Designing a nanobody against a DUF551 domain-containing protein

This site posed a problem of mixed chemistry: tryptophan and methionine side chains, which suit nonpolar partners, lay beside polar loops and an acidic stretch, which are costly to strip of water. The target was a DUF551 domain-containing protein from Hyphomicrobiales, and the binder was a nanobody. All structures and binding outcomes here were predicted computationally, and none was measured.

Target sequence: MSDVGMITTVTDACVFVRQWFGWADELAGGPITAPFEVPDAIKCVNRQLGKLWLPNHDLPEPEVDLFSVQDRLVSPHCFEQDADGVVAAIWENQYVWGCGFKPSTGSQLWVSGDWPDAQSDMGAWRPTPDRVDTPIIFVLLANMMWASEMSEMDDADKRPTGIDRPLWRVGPWHGFDGFWINDARDIIRMQGLGWGLTAWRT

Starting nanobody: QVQLQESGGGLVQAGGSLRLSCAASGNKNTPFLMGWYRQAPGKEREFVAAIIIGGKTNYADSVKGRFTISRDNAKNTVYLQMNSLKPEDTAVYYCASGYAYYWGQGTQVTVSS

Structure prediction before any mutation:
């Protein structure tokens, strides 16, 4: 069986999230007016789910706080470059780490804060060999699970049977090694760091 | 950097109770997820309990019904009320926040027979 999983792109993740919550239509946000190039991954999130960033709009049912229930996916309508040209796109819930991009380097992932291979003060950005797509997919899937009406934590080694299909394989992202799904596609699990989270679609 | 400080550990007789506290400082936002783990000598660290901002809780089977996790968001503090303690509960108890990005130094709980 392939180890890559069902989700390989930000588009795949956005479509999956819409299906998980039963949102049939794209939830397009307004035009991105940033005075700099924005990575395609962020344009994709804005096209697919960006309505959820806009104020004073009718939210689809169920109403969920997808972009900030846990880690924060920054609205592209609020993007600002810092003095070094870096734009923050993701803030960890407690500001342990951040992810961003520099328009001049396209989709290259820039990071700040505490990472497995380096520690720095928040706001001290460095480039990585990865793409900004990776942390975007992580935040979308993790937040989807926390925003789900039915969810449960347990020990990492108590993984329920039948949740064996790779949904998305990320490698050791801050100690997480992936997301898994059952055949019926209505139960998802993420695990690592000594615990697991399971969410059910209702 | 977020710092976590545990307190409330100690020596207690079987059947007794202890209340652990963990105060978080240095964070910019109230942590969404906080939890307790424990590690007995020669064993791997194991999950004990977790709580999210909305108050939803989860417990390891071995402590369910005896331990209660709670939080005071205004004080950035999480608590573990441990009742009906058994010698098997003897361990160093660790507080964690976020996806366990930060860990406290641990507090020793010793339950004598």
């Amino acid at each position: 069986m392939s180890d890559v999983g069902m989700i390989t792109t930000v588009t795949d993740a956005c479509v999956f999230v819409r299906q998980w919550f039963g949102w049939a239509d794209e939830l397009a946000g307004g035009p991105i007016t940033a005075p700099f190039e924005v990575p395609d991954a962020i344009k994709c999130v804005n096209r697919q789910l960006g309505k959820l960033w806009l104020p004073n709009h009718d939210l689809p049912e169920p109403e969920v706080d997808l972009f900030s229930v846990q880690d924060r996916l920054v609205s592209p309508h609020c993007f600002e470059q810092d003095a070094d040209g870096v734009v923050a796109a993701i803030w960890e819930n407690q500001y342990v780490w951040g992810c961003g991009f520099k328009p001049s380097t396209g989709s290259q992932l820039w990071v700040s804060g505490d990472w497995p291979d380096a520690q720095s003060d928040m706001g001290a950005w460095r480039p990585t060999p990865d793409r900004v797509d990776t942390p975007i997919i992580f935040v979308l899937l993790a937040n989807m699970m926390w925003a789900s009406e039915m969810s449960e934590m347990d020990d990492a080694d108590k993984r329920p049977t039948g949740i064996d299909r790779p949904l998305w394989r990320v490698g050791p992202w801050h100690g997480f090694d992936g997301f898994w799904i059952n055949d019926a596609r209505d139960i998802i699990r993420m695990q690592g760091l000594g615990w697991g989270l399971t969410a059910w679609r209702t | 950097q977020v710092q976590l400080q545990e307190s409330g550990g100690g020596l207690v007789q079987a059947g007794g109770s202890l209340r652990l506290s963990c105060a978080a400082s240095g964070n910019k936002n109230t942590p969404f997820l906080m939890g307790w783990y424990r590690q007995a000598p020669g064993k791997e660290r194991e999950f004990v309990a977790a709580i999210i901002i909305g108050g939803k809780t989860n417990y390891a089977d071995s402590v369910k019904g005896r331990f209660t996790i709670s939080r005071d968001n205004a004080k950035n503090t999480v608590y573990l009320q441990m009742n009906s303690l058994k010698p098997e509960d003897t361990a160093v108890y660790y507080c964690a926040s976020g996806y366990a990005y930060y860990w406290g130094q641990g507090t020793q709980v010793t339950v004598s027979s």

Numbering runs sequentially along each chain and follows no antibody scheme. Each variant was made from the running best and compared with it.

1. F32D with Y102D was evaluated for binding, and the predicted call was strongly unfavorable. In CDR1, F32 had packed against target V69, Q70 and W146. In CDR3, Y102 had touched target V96 and hydrogen-bonded to target D114. The variant could not be placed reliably. Trading rings for acids plausibly cost packing and added repulsion, but neither change could be blamed alone.

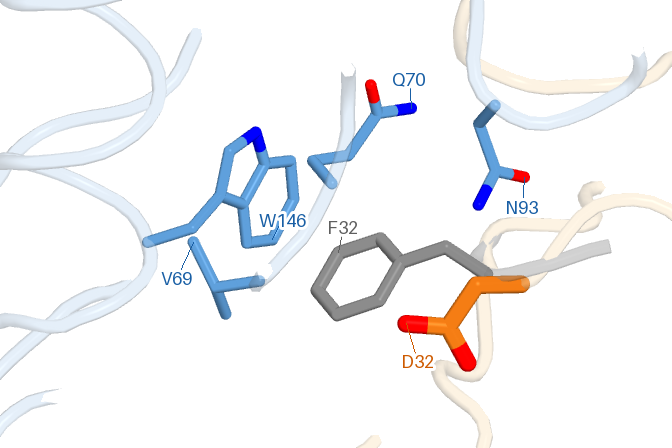
F32D overlaid on the earlier pose, with the old side chain gray, the new one orange, and target V69, Q70, N93 and W146 blue. Each close-up shows one of several predicted models, with close polar atoms joined by dashes; a bond that most other predictions lack is treated as absent in the text.

2. Next came Y99N with Y101F, both in CDR3. The pair badly hurt predicted binding. Y99 had nestled among target Q70, F138, W146, F176, M190 and W195, hydrogen-bonding to W146, while Y101 lay against target E92, W97 and H174. No dependable pose emerged. Small, polar asparagine seemed ill suited to that largely nonpolar pocket, though Y101's lost hydroxyl may also have mattered.

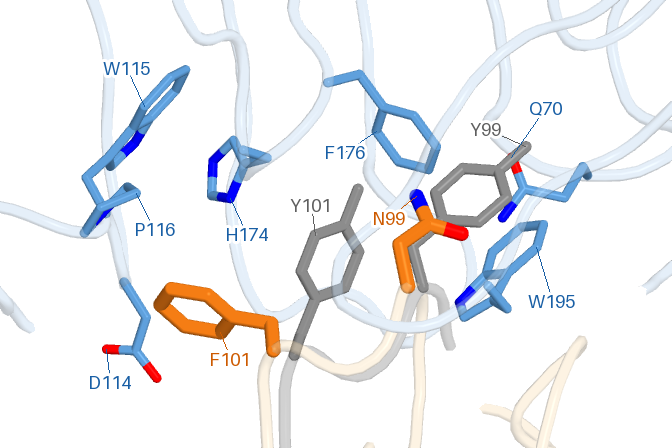
Y99N and Y101F with target Q70, D114, H174, F176 and W195.

3. N58R with Y101R left the nanobody a much weaker predicted binder. In CDR2, N58 had packed on target E152 and M153 and hydrogen-bonded to the M153 backbone. Both arginines replaced residues that had touched target glutamates, but the pose became uncertain. Nearby opposite charge was evidently not enough for this pair.

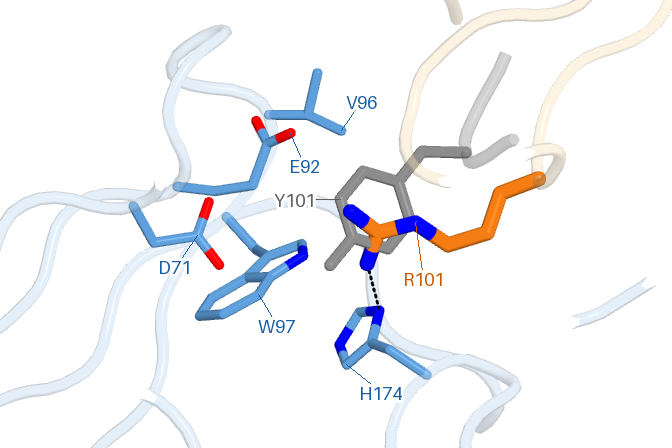
Y101R with target D71, E92, V96, W97 and H174.

4. After Y99R with A100T, predicted affinity was far lower. A100, in CDR3, had only grazed target L193 and W195, whereas Y99 had filled the pocket. With no trustworthy pose, burying a charge at 99 was a plausible but unproven cause.

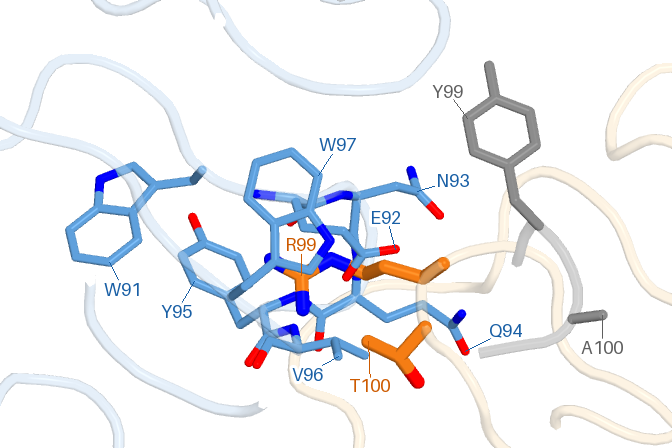
Y99R and A100T overlaid on the earlier pose, with target W91 through W97.

5. The binder with Y99H was a weaker predicted hit than the running best. Its placement was uncertain, and this time a single change was responsible. Histidine kept an aromatic ring but was smaller and more polar, suggesting that a ring alone did not satisfy the pocket around target W146 and W195.

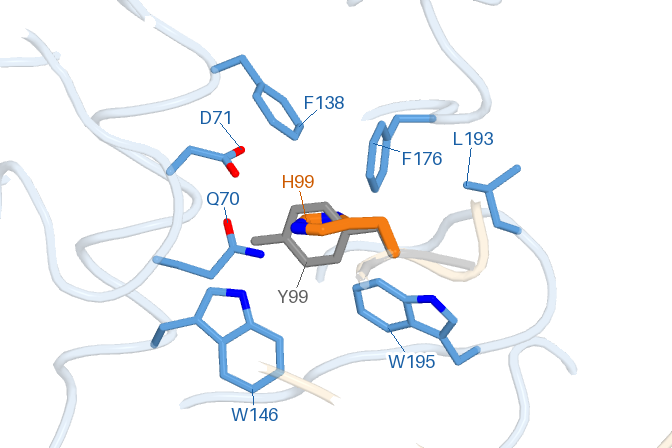
Y99H with target Q70, F138, W146, F176 and W195.

6. L33Y was evaluated, and the predicted call was strongly unfavorable. L33, in CDR1, had rested against target W146 and M153. The tyrosine variant had no convincing pose, perhaps because its larger ring and hydroxyl crowded a snug nonpolar contact.

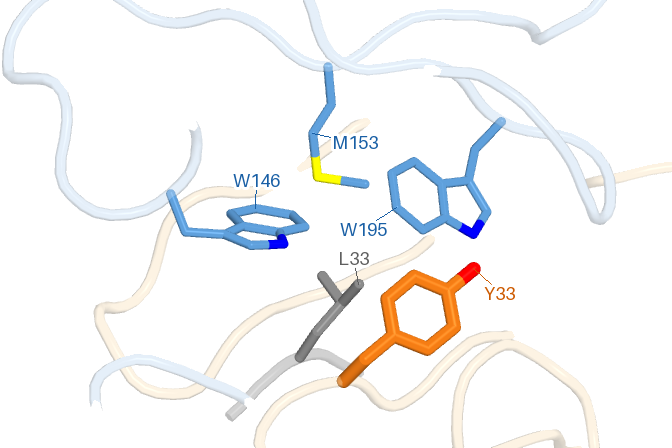
L33Y with target W146, M153 and W195.

7. Then came N58Q, which made little difference to predicted binding. Glutamine kept asparagine's packing on target E152 and M153 and its bond to the M153 backbone, and also reached the target S151 backbone. Binder N29 lost contact with target Y95. The longer amide brought no net gain, so the starting design remained the running best.

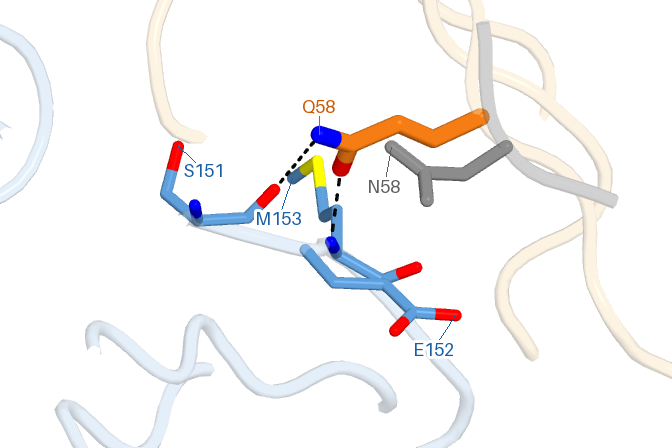
N58Q with target S151, E152 and M153.

8. S97L left the nanobody a much stronger predicted binder and became the running best. In CDR3, serine had hydrogen-bonded to target Q94, which leucine only brushed. Elsewhere, binder N29 gained hydrogen bonds to Q94 while leaving target Y95, and framework F47 formed a backbone hydrogen bond with target G194. Leucine's own contact did not explain the gain; it may have helped the loops settle.

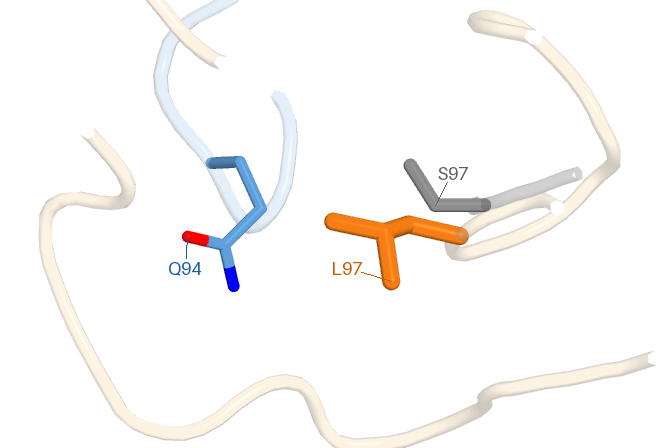
S97L with target Q94.

9. After N29E with Y99L, predicted affinity was far lower. In CDR1, N29 had hydrogen-bonded to target Q94 and the N93 backbone; glutamate kept its backbone bond to Q94 and formed a salt bridge with target R72. L99 still touched target F138, F176 and W195 but lost Q70, W146 and M190. Branched leucine may have fitted poorly, although the two effects could not be separated.

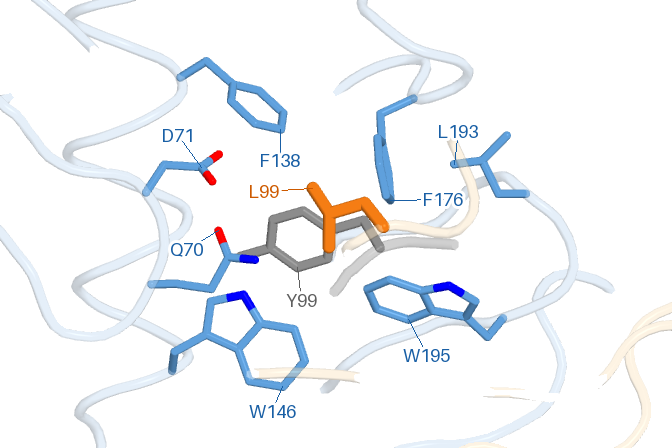
Y99L with target Q70, F138, W146, F176 and W195.

10. The binder with K28R and Y59I was a much weaker predicted hit than the running best. In CDR1, arginine kept lysine's packing on target Y95 but lost the backbone hydrogen bond to target Q94. Position 59, in CDR2, made no lasting contact either way. Binder F47 slipped off target M153 and D154, suggesting a wider shift that either change could have caused.

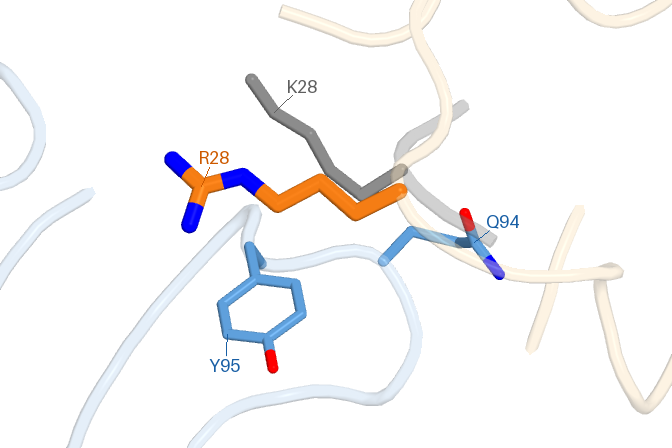
K28R with target Q94 and Y95.

11. F32V was evaluated, and the predicted call was strongly unfavorable. Valine touched target Q70 and N93 but no longer reached V69 or W146. Since valine is also nonpolar, the position appeared to need phenylalanine's size and flat face.

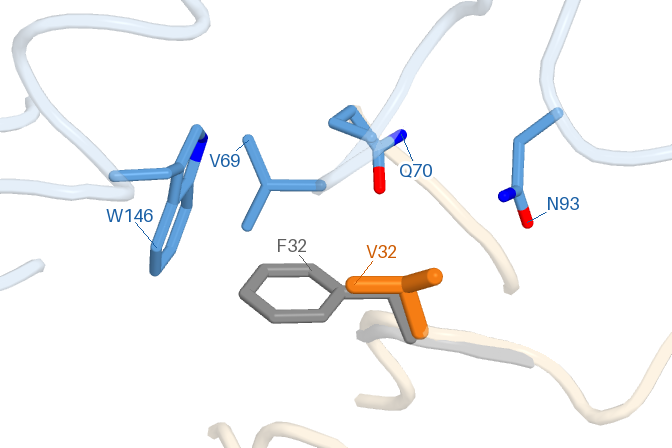
F32V with target V69, Q70, N93 and W146.

12. Next was N58Y, which helped predicted binding and joined S97L in the running best. Tyrosine gave up the bond to the target M153 backbone but kept packing on E152 and M153, extended to target W146, S151 and L197, and hydrogen-bonded to S151. A broad ring with a polar tip seemed to suit this mixed surface.

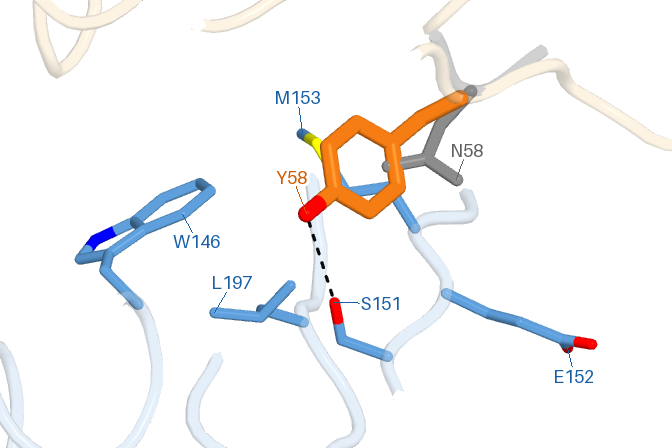
N58Y with target W146, S151, E152, M153 and L197.

13. Y58L left the nanobody a much weaker predicted binder. Leucine retained target W146, E152 and M153 but lost L197 and S151, including the hydrogen bond. Framework K64 gained a salt bridge to target E152, while framework D61 drew close to that same acid. Tyrosine's advantage probably lay in its reach and hydroxyl as well as its nonpolar surface.

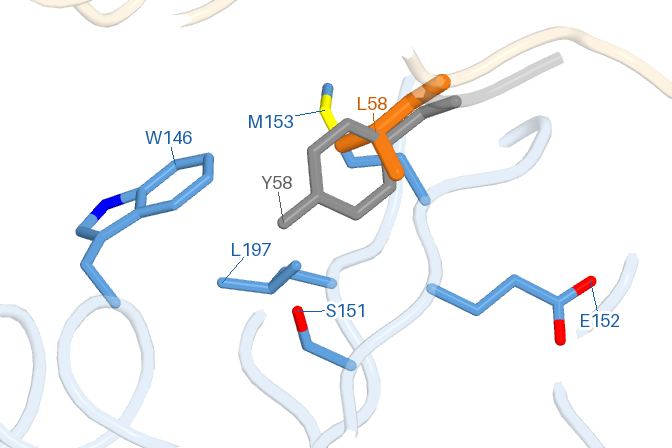
Y58L with target W146, S151, E152, M153 and L197.

14. After P31K, predicted affinity was far lower. This CDR1 proline had only skimmed target N93 and Q94, and lysine made no lasting contact. Neighboring binder F32, however, lost target V69, W146 and its backbone bond to N93. Proline's rigidity had probably held that ring in place.

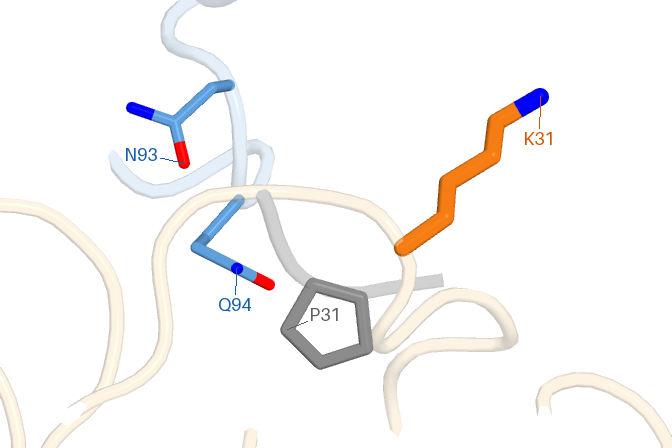
P31K with target N93 and Q94.

15. The binder with N29G was a predicted hit comparable to the running best and was not adopted. Glycine lost the hydrogen bonds to target N93 and Q94 and only brushed Q94. Binder K64 paired with target E152, and binder Y101 reached target L193. Either the lost bonds were worth little or these gains offset them.

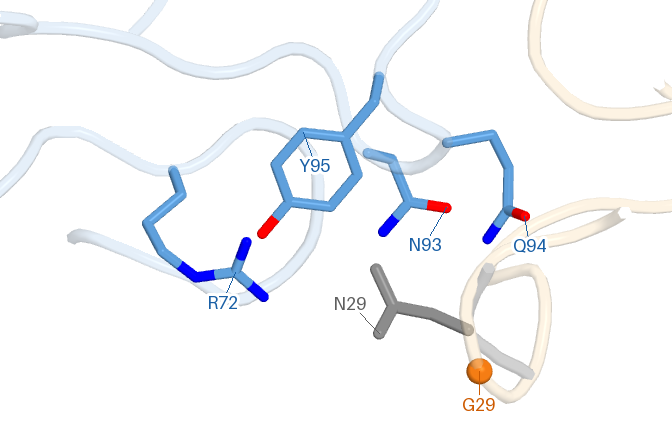
N29G with target R72, N93, Q94 and Y95.

16. N29G with Y99M was evaluated, and the predicted call was favorable, making this variant the running best. G29 again only grazed target Q94. Methionine lost tyrosine's contacts with target F138 and F176 and its hydrogen bond to W146, but kept packing on Q70, W146 and W195 and gained a backbone hydrogen bond to W195. Since N29G alone had been neutral, the gain pointed to Y99M, at least alongside glycine. Its flexible, unbranched chain may have fitted between the tryptophans, where leucine had lost W146.

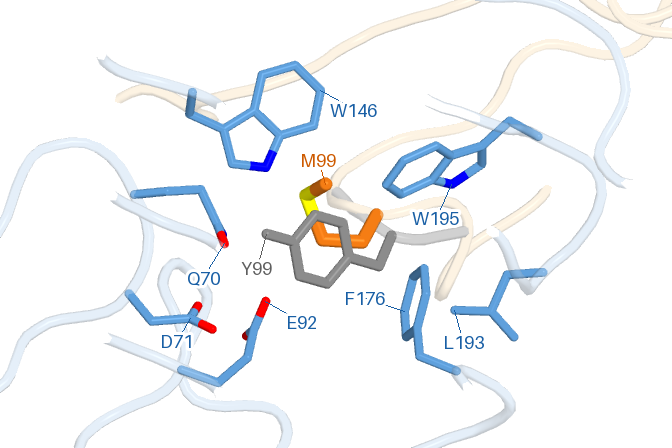
Y99M with target Q70, W146, F176, L193 and W195.

The best design overall carried N29G, N58Y, S97L and Y99M. It had a confidently modelled interface and was predicted to bind far better than the start.

Final nanobody: QVQLQESGGGLVQAGGSLRLSCAASGNKGTPFLMGWYRQAPGKEREFVAAIIIGGKTYYADSVKGRFTISRDNAKNTVYLQMNSLKPEDTAVYYCALGMAYYWGQGTQVTVSS

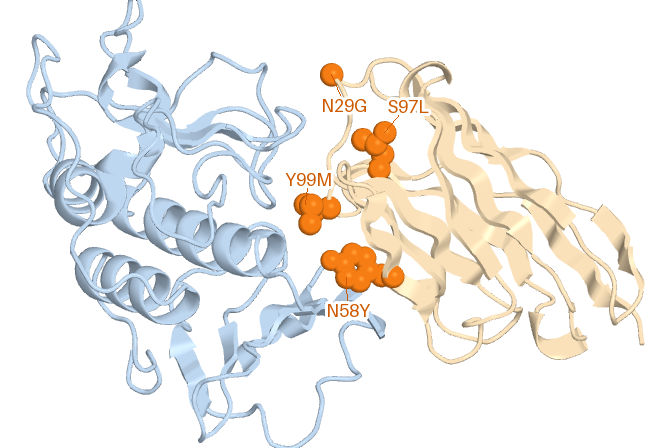
The final complex, with the target pale blue, the binder pale orange and the changed side chains as orange spheres.

The predictions favored a binder gathered around target W146, M153 and W195. On the binder, that meant a large ring at 32, apparently braced by P31, a compact leucine at 33, and tyrosine at 58 to span nonpolar surface and bond to target S151. They favored leucine over serine at 97, and methionine over tyrosine at 99 in the presence of G29. Position 29 could do without a side chain. Binder F47 lay along target M153 to D155 and was never changed; Y101 and Y102 also stayed in contact, but were changed only in pairs, leaving their individual worth unknown.

The predictions argued against shrinking 32, enlarging 33, putting lysine at 31, leucine at 58 or histidine at 99. Every variant that introduced a charged residue also fared poorly, though mostly alongside a second change. On this surface, the predictions favored fit and loop shape over simply adding hydrogen bonds or salt bridges.